The target is a DUF6916 domain-containing protein from Xanthomonadales.

Target sequence: MGETAVPEFSLALFEPLLGQVFRIGDGPQAVDARLVEANNLREAQGMGRLSRQFSLLWLGPHEANLAQGIYRVSHPSLPPLELFLVCLGPVAEGMRYEAVFT

Starting minibinder sequence: SIVERLKDLIDNILFVQNRHGKITEEEKQRIQDELDRRADEATSAEELLDVLDELERRFGDFMPVENHREIEALRRLARQ

The two are predicted to dock like this:
């Protein structure tokens, strides 16, 4: 029973979800965005343990203009997430948003 | 130890700042050295809490949620 553990999100949790649509936000400005990259960054100590730090990249609609900030991010296979998202700007396929997990 | 976790937190916060171009690698090294020294030299809960408060003040608008959580966890430990 792991009910006392703080949830830890790992790269392995997100890799099966590549290509799938997540909901970013929960108000009228909310967007649907597709998870397009899940990347290793480095190993580092954090919260008393060695962990793999990673990034997730979503592709949203071209017209999306979410300010950087903390958003509720949801997917049917996951508990609700709160993630700090940074807009990396547009590409031909849409608007890019990134979260970094440390 | 609380000091080791604080120095790890400083490193993780600055990694994210540098990744997104908020600070240069040279600035990151200088800030890291400064804050690590303050953590190492702290002799009271108040001095540790001062470092944690500075992290929130300087970087709190641009950090992952887990870094905010670790700041609060370390505040609680420092108050023990």
């Amino acid at each position: 029973m792991g009910e006392t553990a703080v949830p830890e999100f790992s790269l392995a949790l997100f890799e099966p979800l590549l290509g799938q649509v997540f909901r970013i936000g929960d108000g009228p400005q909310a967007v649907d965005a597709r998870l397009v990259e899940a990347n290793n960054l480095r190993e580092a100590q954090g919260m008393g343990r060695l962990s793999r730090q990673f990034s997730l990249l979503w592709l949203g609609p071209h017209e999306a203009n979410l300010a950087q900030g903390i958003y509720r991010v949801s997917h049917p296979s996951l508990p609700p997430l709160e993630l700090f998202l940074v807009c990396l700007g547009p590409v031909a396929e849409g608007m890019r948003y990134e979260a970094v997990f440390t | 130890s609380i000091v080791e976790r604080l120095k790890d937190l400083i490193d993780n916060i600055l990694f994210v700042q540098n990744r997104h171009g908020k600070i240069t690698e040279e600035e990151k090294q200088r800030i890291q050295d400064e804050l690590d020294r303050r953590a190492d030299e702290a002799t009271s809960a108040e001095e540790l809490l001062d470092v944690l408060d500075e992290l929130e003040r300087r970087f709190g608008d641009f950090m992952p949620v887990e870094n905010h959580r670790e700041i609060e966890a370390l505040r609680r430990l420092a108050r023990q």

Every structure and binding outcome here comes from computation, not from experiment.

The starting binder is the first reference. Its Asp11 forms a salt bridge with target Arg42, Asn12 hydrogen-bonds to target Arg42, Gln45 and Gln53, His20 contacts target Val86 and Glu98, and Pro64 only grazes the surface. What do Asp11→Gln, Asn12→Gln, His20→Val and Pro64→Ser do together?

Result: Predicted affinity decreases sharply, and no reliable binding mode emerges. Lost polar contacts may be responsible, but no single substitution can be blamed.

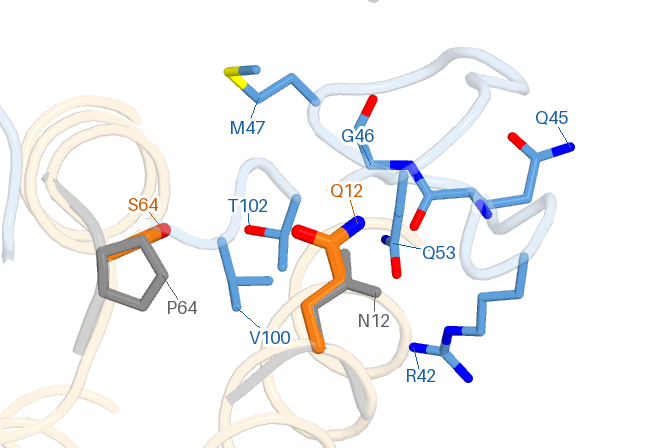
Asn12→Gln and Pro64→Ser overlaid on the reference pose, with old side chains gray, new ones orange and target residues, including Arg42, Gln53 and Thr102, blue. The close-ups each come from a single predicted structure, whose polar contacts are dashed; some don't hold up in repeat predictions, and the text doesn't count them.

Binder His20, in helix 1, rests against target Val86 and hydrogen-bonds to target Glu98. How does His20→Lys fare alone?

Result: The modelled interaction gets much weaker, and the binder's placement becomes uncertain. Lysine could pair with target Glu98, so the loss suggests that a positive charge cannot replace the ring's packing.

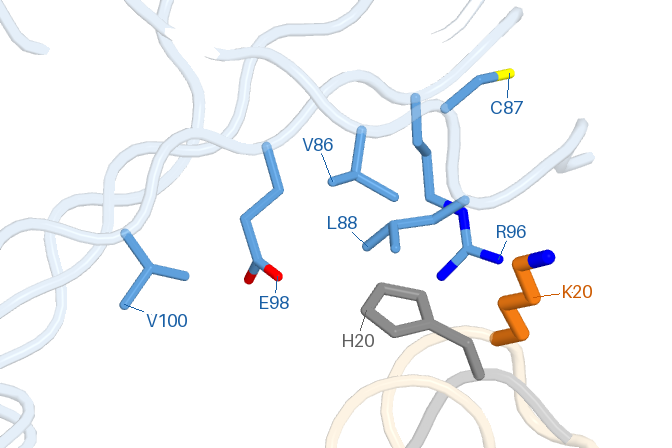
His20→Lys beside target Val86, Leu88 and Glu98.

What happens with His20→Tyr, at the same site by target Val86 and Glu98?

Result: This substitution is predicted to improve binding, and the design becomes the reference. Tyr20 keeps both contacts and adds target Val100, although helix 1 loses contacts with target Gln45 and Gly48. The larger ring probably covers the valines better while still offering a hydrogen bond.

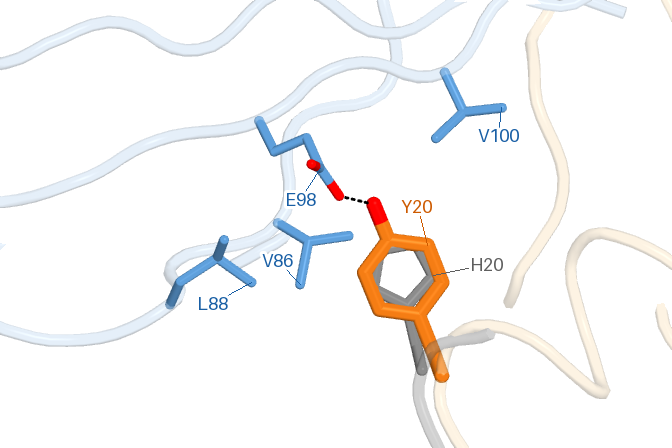
His20→Tyr with target Val86, Leu88, Glu98 and Val100.

Binder Phe15 lies against target Leu41 and Arg42. What does Phe15→Asp do?

Result: It is expected to reduce affinity greatly, leaving no dependable pose. Despite the nearby arginine, a small charged group probably cannot replace the ring's broad nonpolar surface.

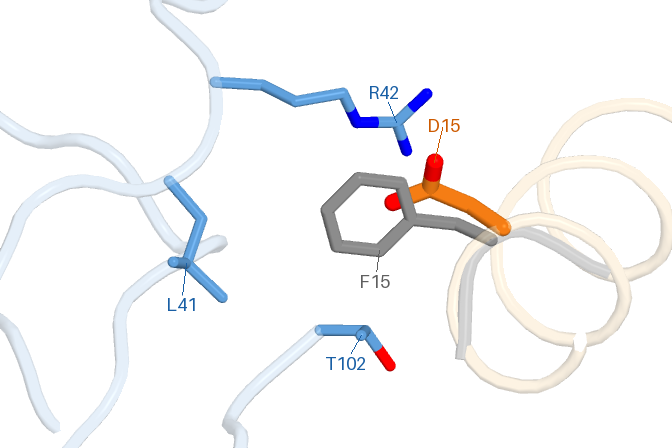
Phe15→Asp overlaid on the reference pose, near target Leu41 and Arg42.

Binder Asp11 and Arg69 form salt bridges with target Arg42 and Glu82, respectively. Tyr20 meets target Val86, Glu98 and Val100, while Phe62 covers target Gln68, Phe84 and Val86. What follows from Asp11→Arg, Tyr20→Arg, Phe62→Tyr and Arg69→Asn?

Result: The design is predicted to impair binding severely and cannot be placed reliably. Broken salt bridges and altered aromatic packing are plausible causes, inseparable here.

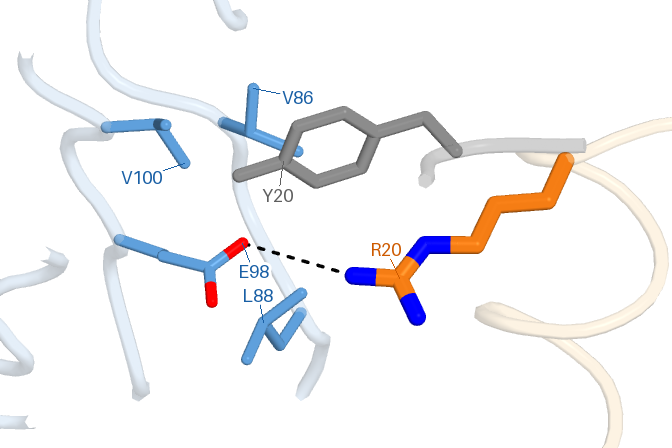
Tyr20→Arg near target Val86, Glu98 and Val100.

Binder Asn12 hydrogen-bonds to target Arg42 and Gln53, Tyr20 covers target Val86 and Val100, and Val65 sits against target Ile70, Glu82 and Leu83. Binder His68 has no lasting partner. How do Asn12→Gln, Tyr20→Arg, Val65→Asp and His68→Glu fare?

Result: Predicted affinity decreases steeply, and the binder docks differently. Gln12 only brushes target Leu50 and Arg52, Arg20 meets target Leu88, and neither Asp65 nor Glu68 holds a contact. Placing charges against nonpolar patches may disfavor the original arrangement.

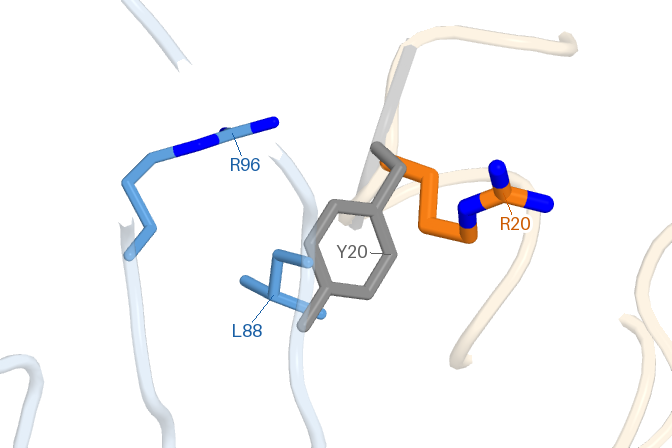
Tyr20→Arg near target Leu88 and Arg96, with the reference binder overlaid on the new pose.

Met63, in a binder loop, just grazes target Phe84. What is the effect of Met63→Phe?

Result: The modelled interaction gets far weaker. Phe63 grazes the same residue, so the contacts do not explain the loss. The rigid ring might disturb the loop itself.

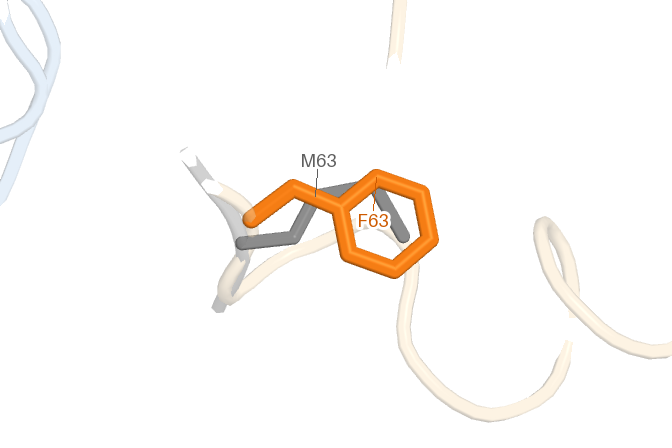
Met63→Phe, with no target residue close enough to draw.

Binder Asp11 pairs with target Arg42, Phe15 and Phe62 cover patches around target Leu41 and Phe84, and Glu66 hydrogen-bonds to the backbone of target Thr102. What comes of Asp11→Ile, Phe15→Gln, Phe62→Gln and Glu66→His?

Result: Together they are predicted to diminish binding greatly, with no convincing pose. Removing both aromatic rings is a likely contributor, though no substitution is isolated.

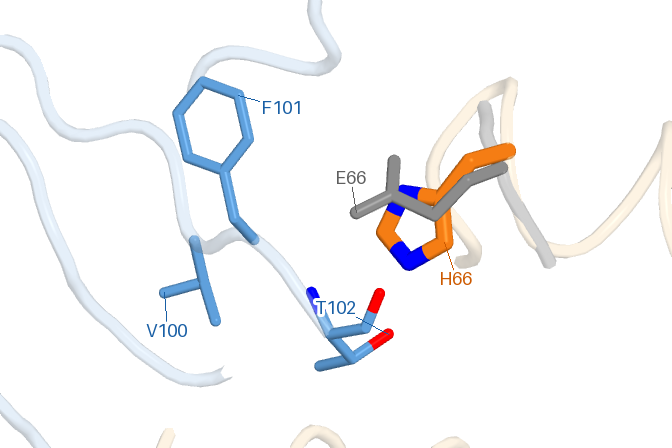
Glu66→His overlaid on the reference pose, beside target Val100, Phe101 and Thr102.

Binder Asn18, in helix 1, makes no persistent contact with the target. What does Asn18→Glu do?

Result: Predicted affinity is essentially unchanged, and Asn18 stays. Glu18 also finds no partner, which probably explains the tolerance.

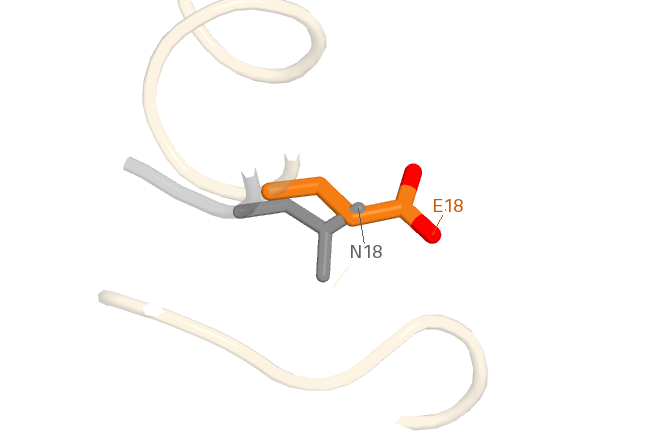
Asn18→Glu, with no target residue near enough to show.

Binder Asn12 hydrogen-bonds to target Arg42 and Gln53 and touches target Thr102. How does Asn12→Tyr compare?

Result: It is expected to reduce affinity sharply. Tyr12 lies against target Gln53 and Thr102 but makes neither hydrogen bond, suggesting that this site suits a compact polar group.

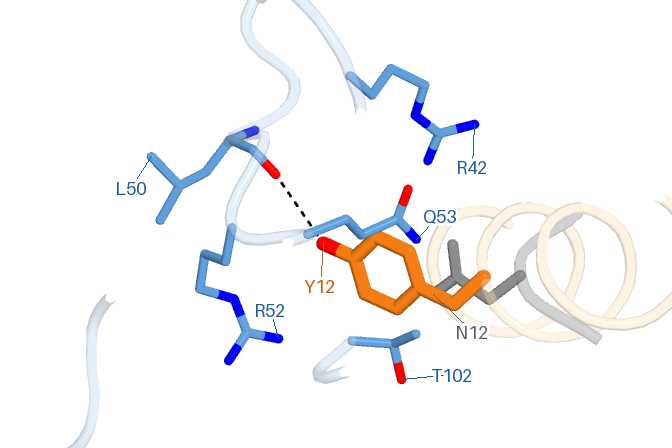
Asn12→Tyr among target Arg42, Gln53 and Thr102.

Binder Asn12, Tyr20 and Asn67 make hydrogen bonds involving target Arg42, Glu98 and Thr102, respectively, while Asp61 skims target Gln68 and Phe84. What about Asn12→Tyr, Tyr20→Trp, Asp61→Trp and Asn67→Ser?

Result: The modelled interaction gets much weaker, with no trustworthy pose. Asn12→Tyr could account for this alone, so little is learned about the others.

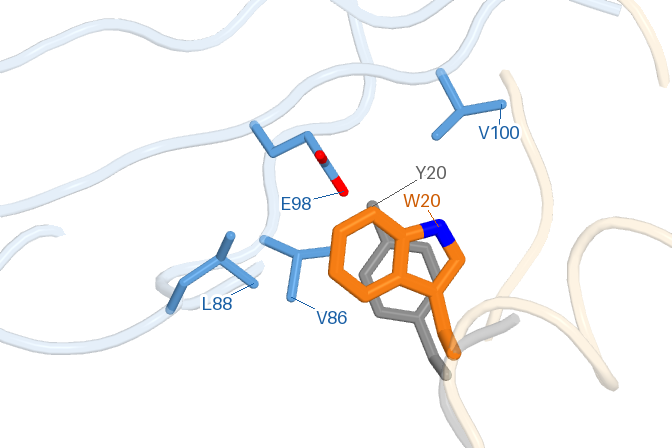
Tyr20→Trp overlaid on the reference pose, near target Val86, Glu98 and Val100.

Binder Glu66, in helix 4, hydrogen-bonds to the backbone of target Thr102. What follows from Glu66→Gln?

Result: It is predicted to boost binding, and this design becomes the reference. Gln66 now nestles against target Thr102, which binder Asn12 releases, and helix 1 regains its contacts with target Gln45 and Gly48. Thr102 ends the target chain, so a neutral amide may avoid repulsion from the terminal carboxylate.

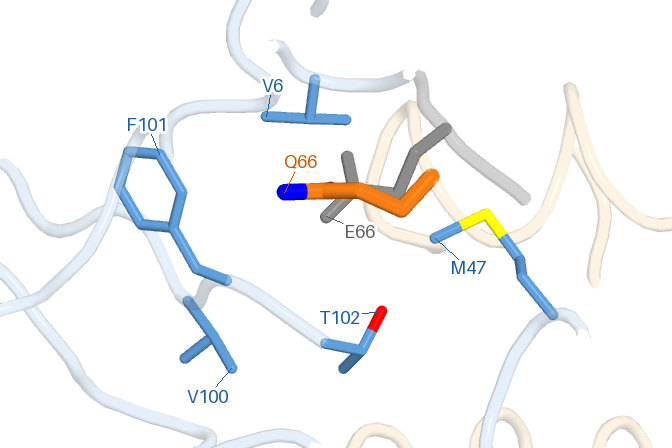
Glu66→Gln near target Met47, Phe101 and Thr102.

Binder loop residue Pro64 lightly touches target Phe84, Val100 and Thr102. How does Pro64→Thr fare?

Result: Predicted binding stays about level, and the reference is retained. Thr64 packs against target Thr102 and hydrogen-bonds to it, a gain perhaps offset by losing proline's rigidity.

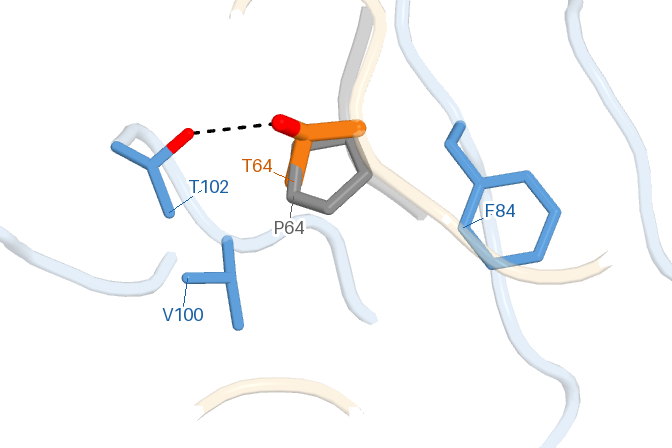
Pro64→Thr with target Phe84, Val100 and Thr102.

Binder Glu70, in helix 4, leans on target Met47. What does Glu70→Met do?

Result: Predicted affinity decreases. Met70 keeps that contact, and binder Arg5 shifts from target Gly48 to Met47. Binder Asp8 gains target Gly46, but Asn12 loses its bond to the target Gln45 backbone and Gln66 leaves target Thr102. These shifts may explain the cost.

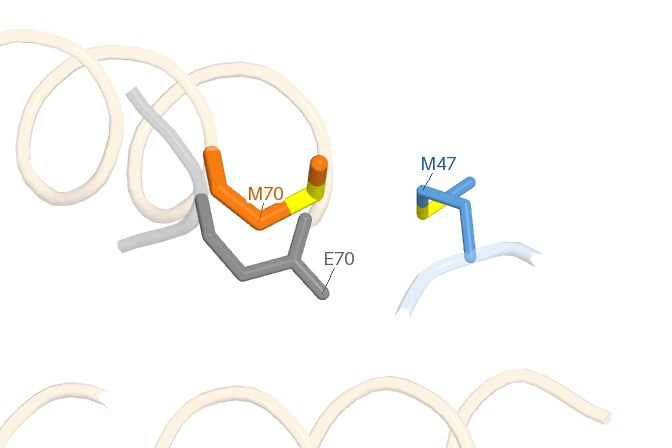
Glu70→Met beside target Met47.

Binder Arg19 touches target Leu41 and forms a salt bridge with target Glu98. Tyr20 now covers target Val86, Leu88 and Val100, and Gln66 and Asn67 engage target Thr102. What happens with Arg19→Tyr, Tyr20→His, Gln66→Met and Asn67→Asp?

Result: The combination is predicted to impair binding strongly. Tyr19 and His20 hydrogen-bond to target Glu98, and Asp67 to target Thr102, which Met66 scarcely reaches. Binder Asn12 loses its bond to target Arg42. Giving up the salt bridge and both earlier gains probably contributes.

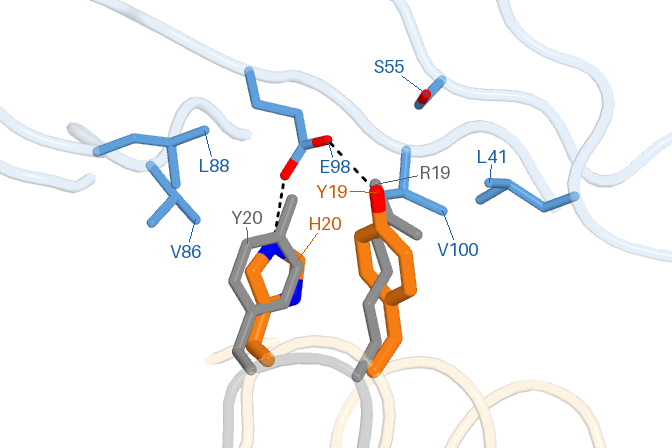
Arg19→Tyr and Tyr20→His near target Leu41, Val86, Glu98 and Val100.

Binder Pro64 skims target Phe84, Val100 and Thr102, His68 grazes target Ile70, Glu70 rests on target Met47, and Ala73 has no stable partner. What do Pro64→Thr, His68→Met, Glu70→His and Ala73→Val do together?

Result: They are expected to enhance affinity, and all pass into the new reference. Thr64 meets target Val100 and hydrogen-bonds to target Thr102, while Met68 settles on target Ile70. His70 contacts target Val6 and Met47, and Val73 reaches target Thr4 and Met47. Broader packing along helix 4 is a plausible reason, but no single substitution can be credited.

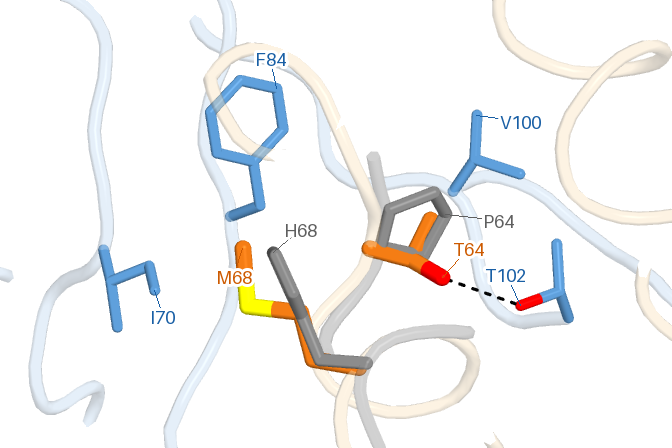
Pro64→Thr and His68→Met with target Ile70, Phe84, Val100 and Thr102.

Binder His70 sits against target Val6 and Met47. How does His70→Ile compare?

Result: Predicted affinity hardly moves, so His70 stays. Ile70 keeps only target Met47, while binder Gln66 and Val73 lose target Thr102 and Met47, respectively. The histidine ring appears dispensable.

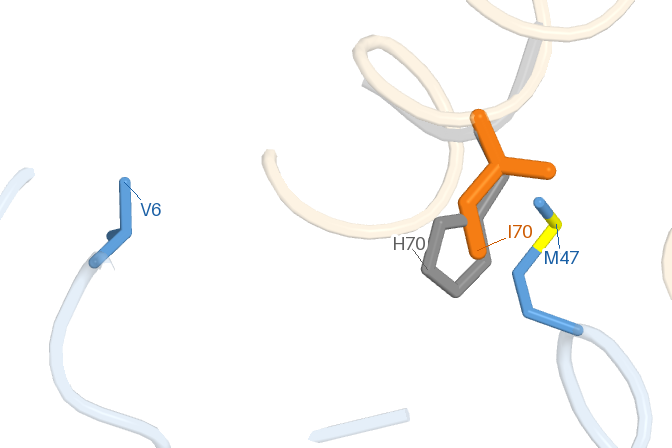
His70→Ile beside target Val6 and Met47.

The best design carries His20→Tyr, Pro64→Thr, Glu66→Gln, His68→Met, Glu70→His and Ala73→Val, and its predicted binding is far stronger than the starting binder's.

Final sequence: SIVERLKDLIDNILFVQNRYGKITEEEKQRIQDELDRRADEATSAEELLDVLDELERRFGDFMTVQNMRHIEVLRRLARQ

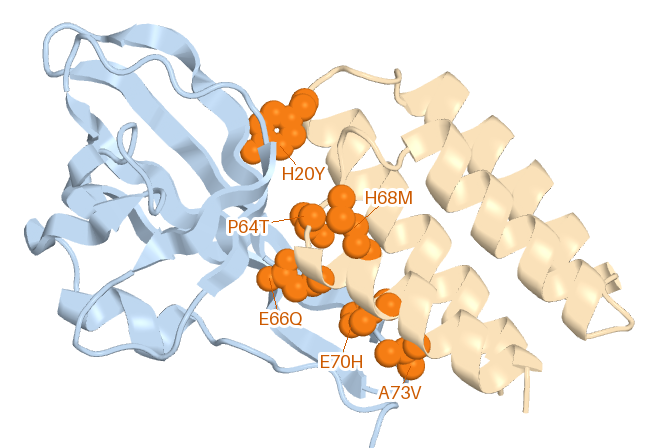
The final complex, with the target pale blue, the binder pale orange and side chains that differ from the start as orange spheres.

On binder helix 1, the predictions favor a compact hydrogen-bonding Asn12 for target Arg42 and Gln53, an aromatic Phe15 over target Leu41, and Tyr20, which both covers target Val86 and Val100 and bonds to target Glu98. Binder Asp11, Arg19 and Arg69 supply salt bridges, and Phe62 and Val65 supply nonpolar packing, though none is tested alone.

On the binder's loop and helix 4, they favor neutral Gln66 beside target Thr102 and, as a group, Thr64, Met68, His70 and Val73, which extend packing over target Val100, Ile70, Val6, Met47 and Thr4. They disfavor tyrosine at binder position 12, aspartate at 15, lysine at 20, phenylalanine at 63 and, less strongly, methionine at 70, along with combinations that replace several established helix 1 contacts at once.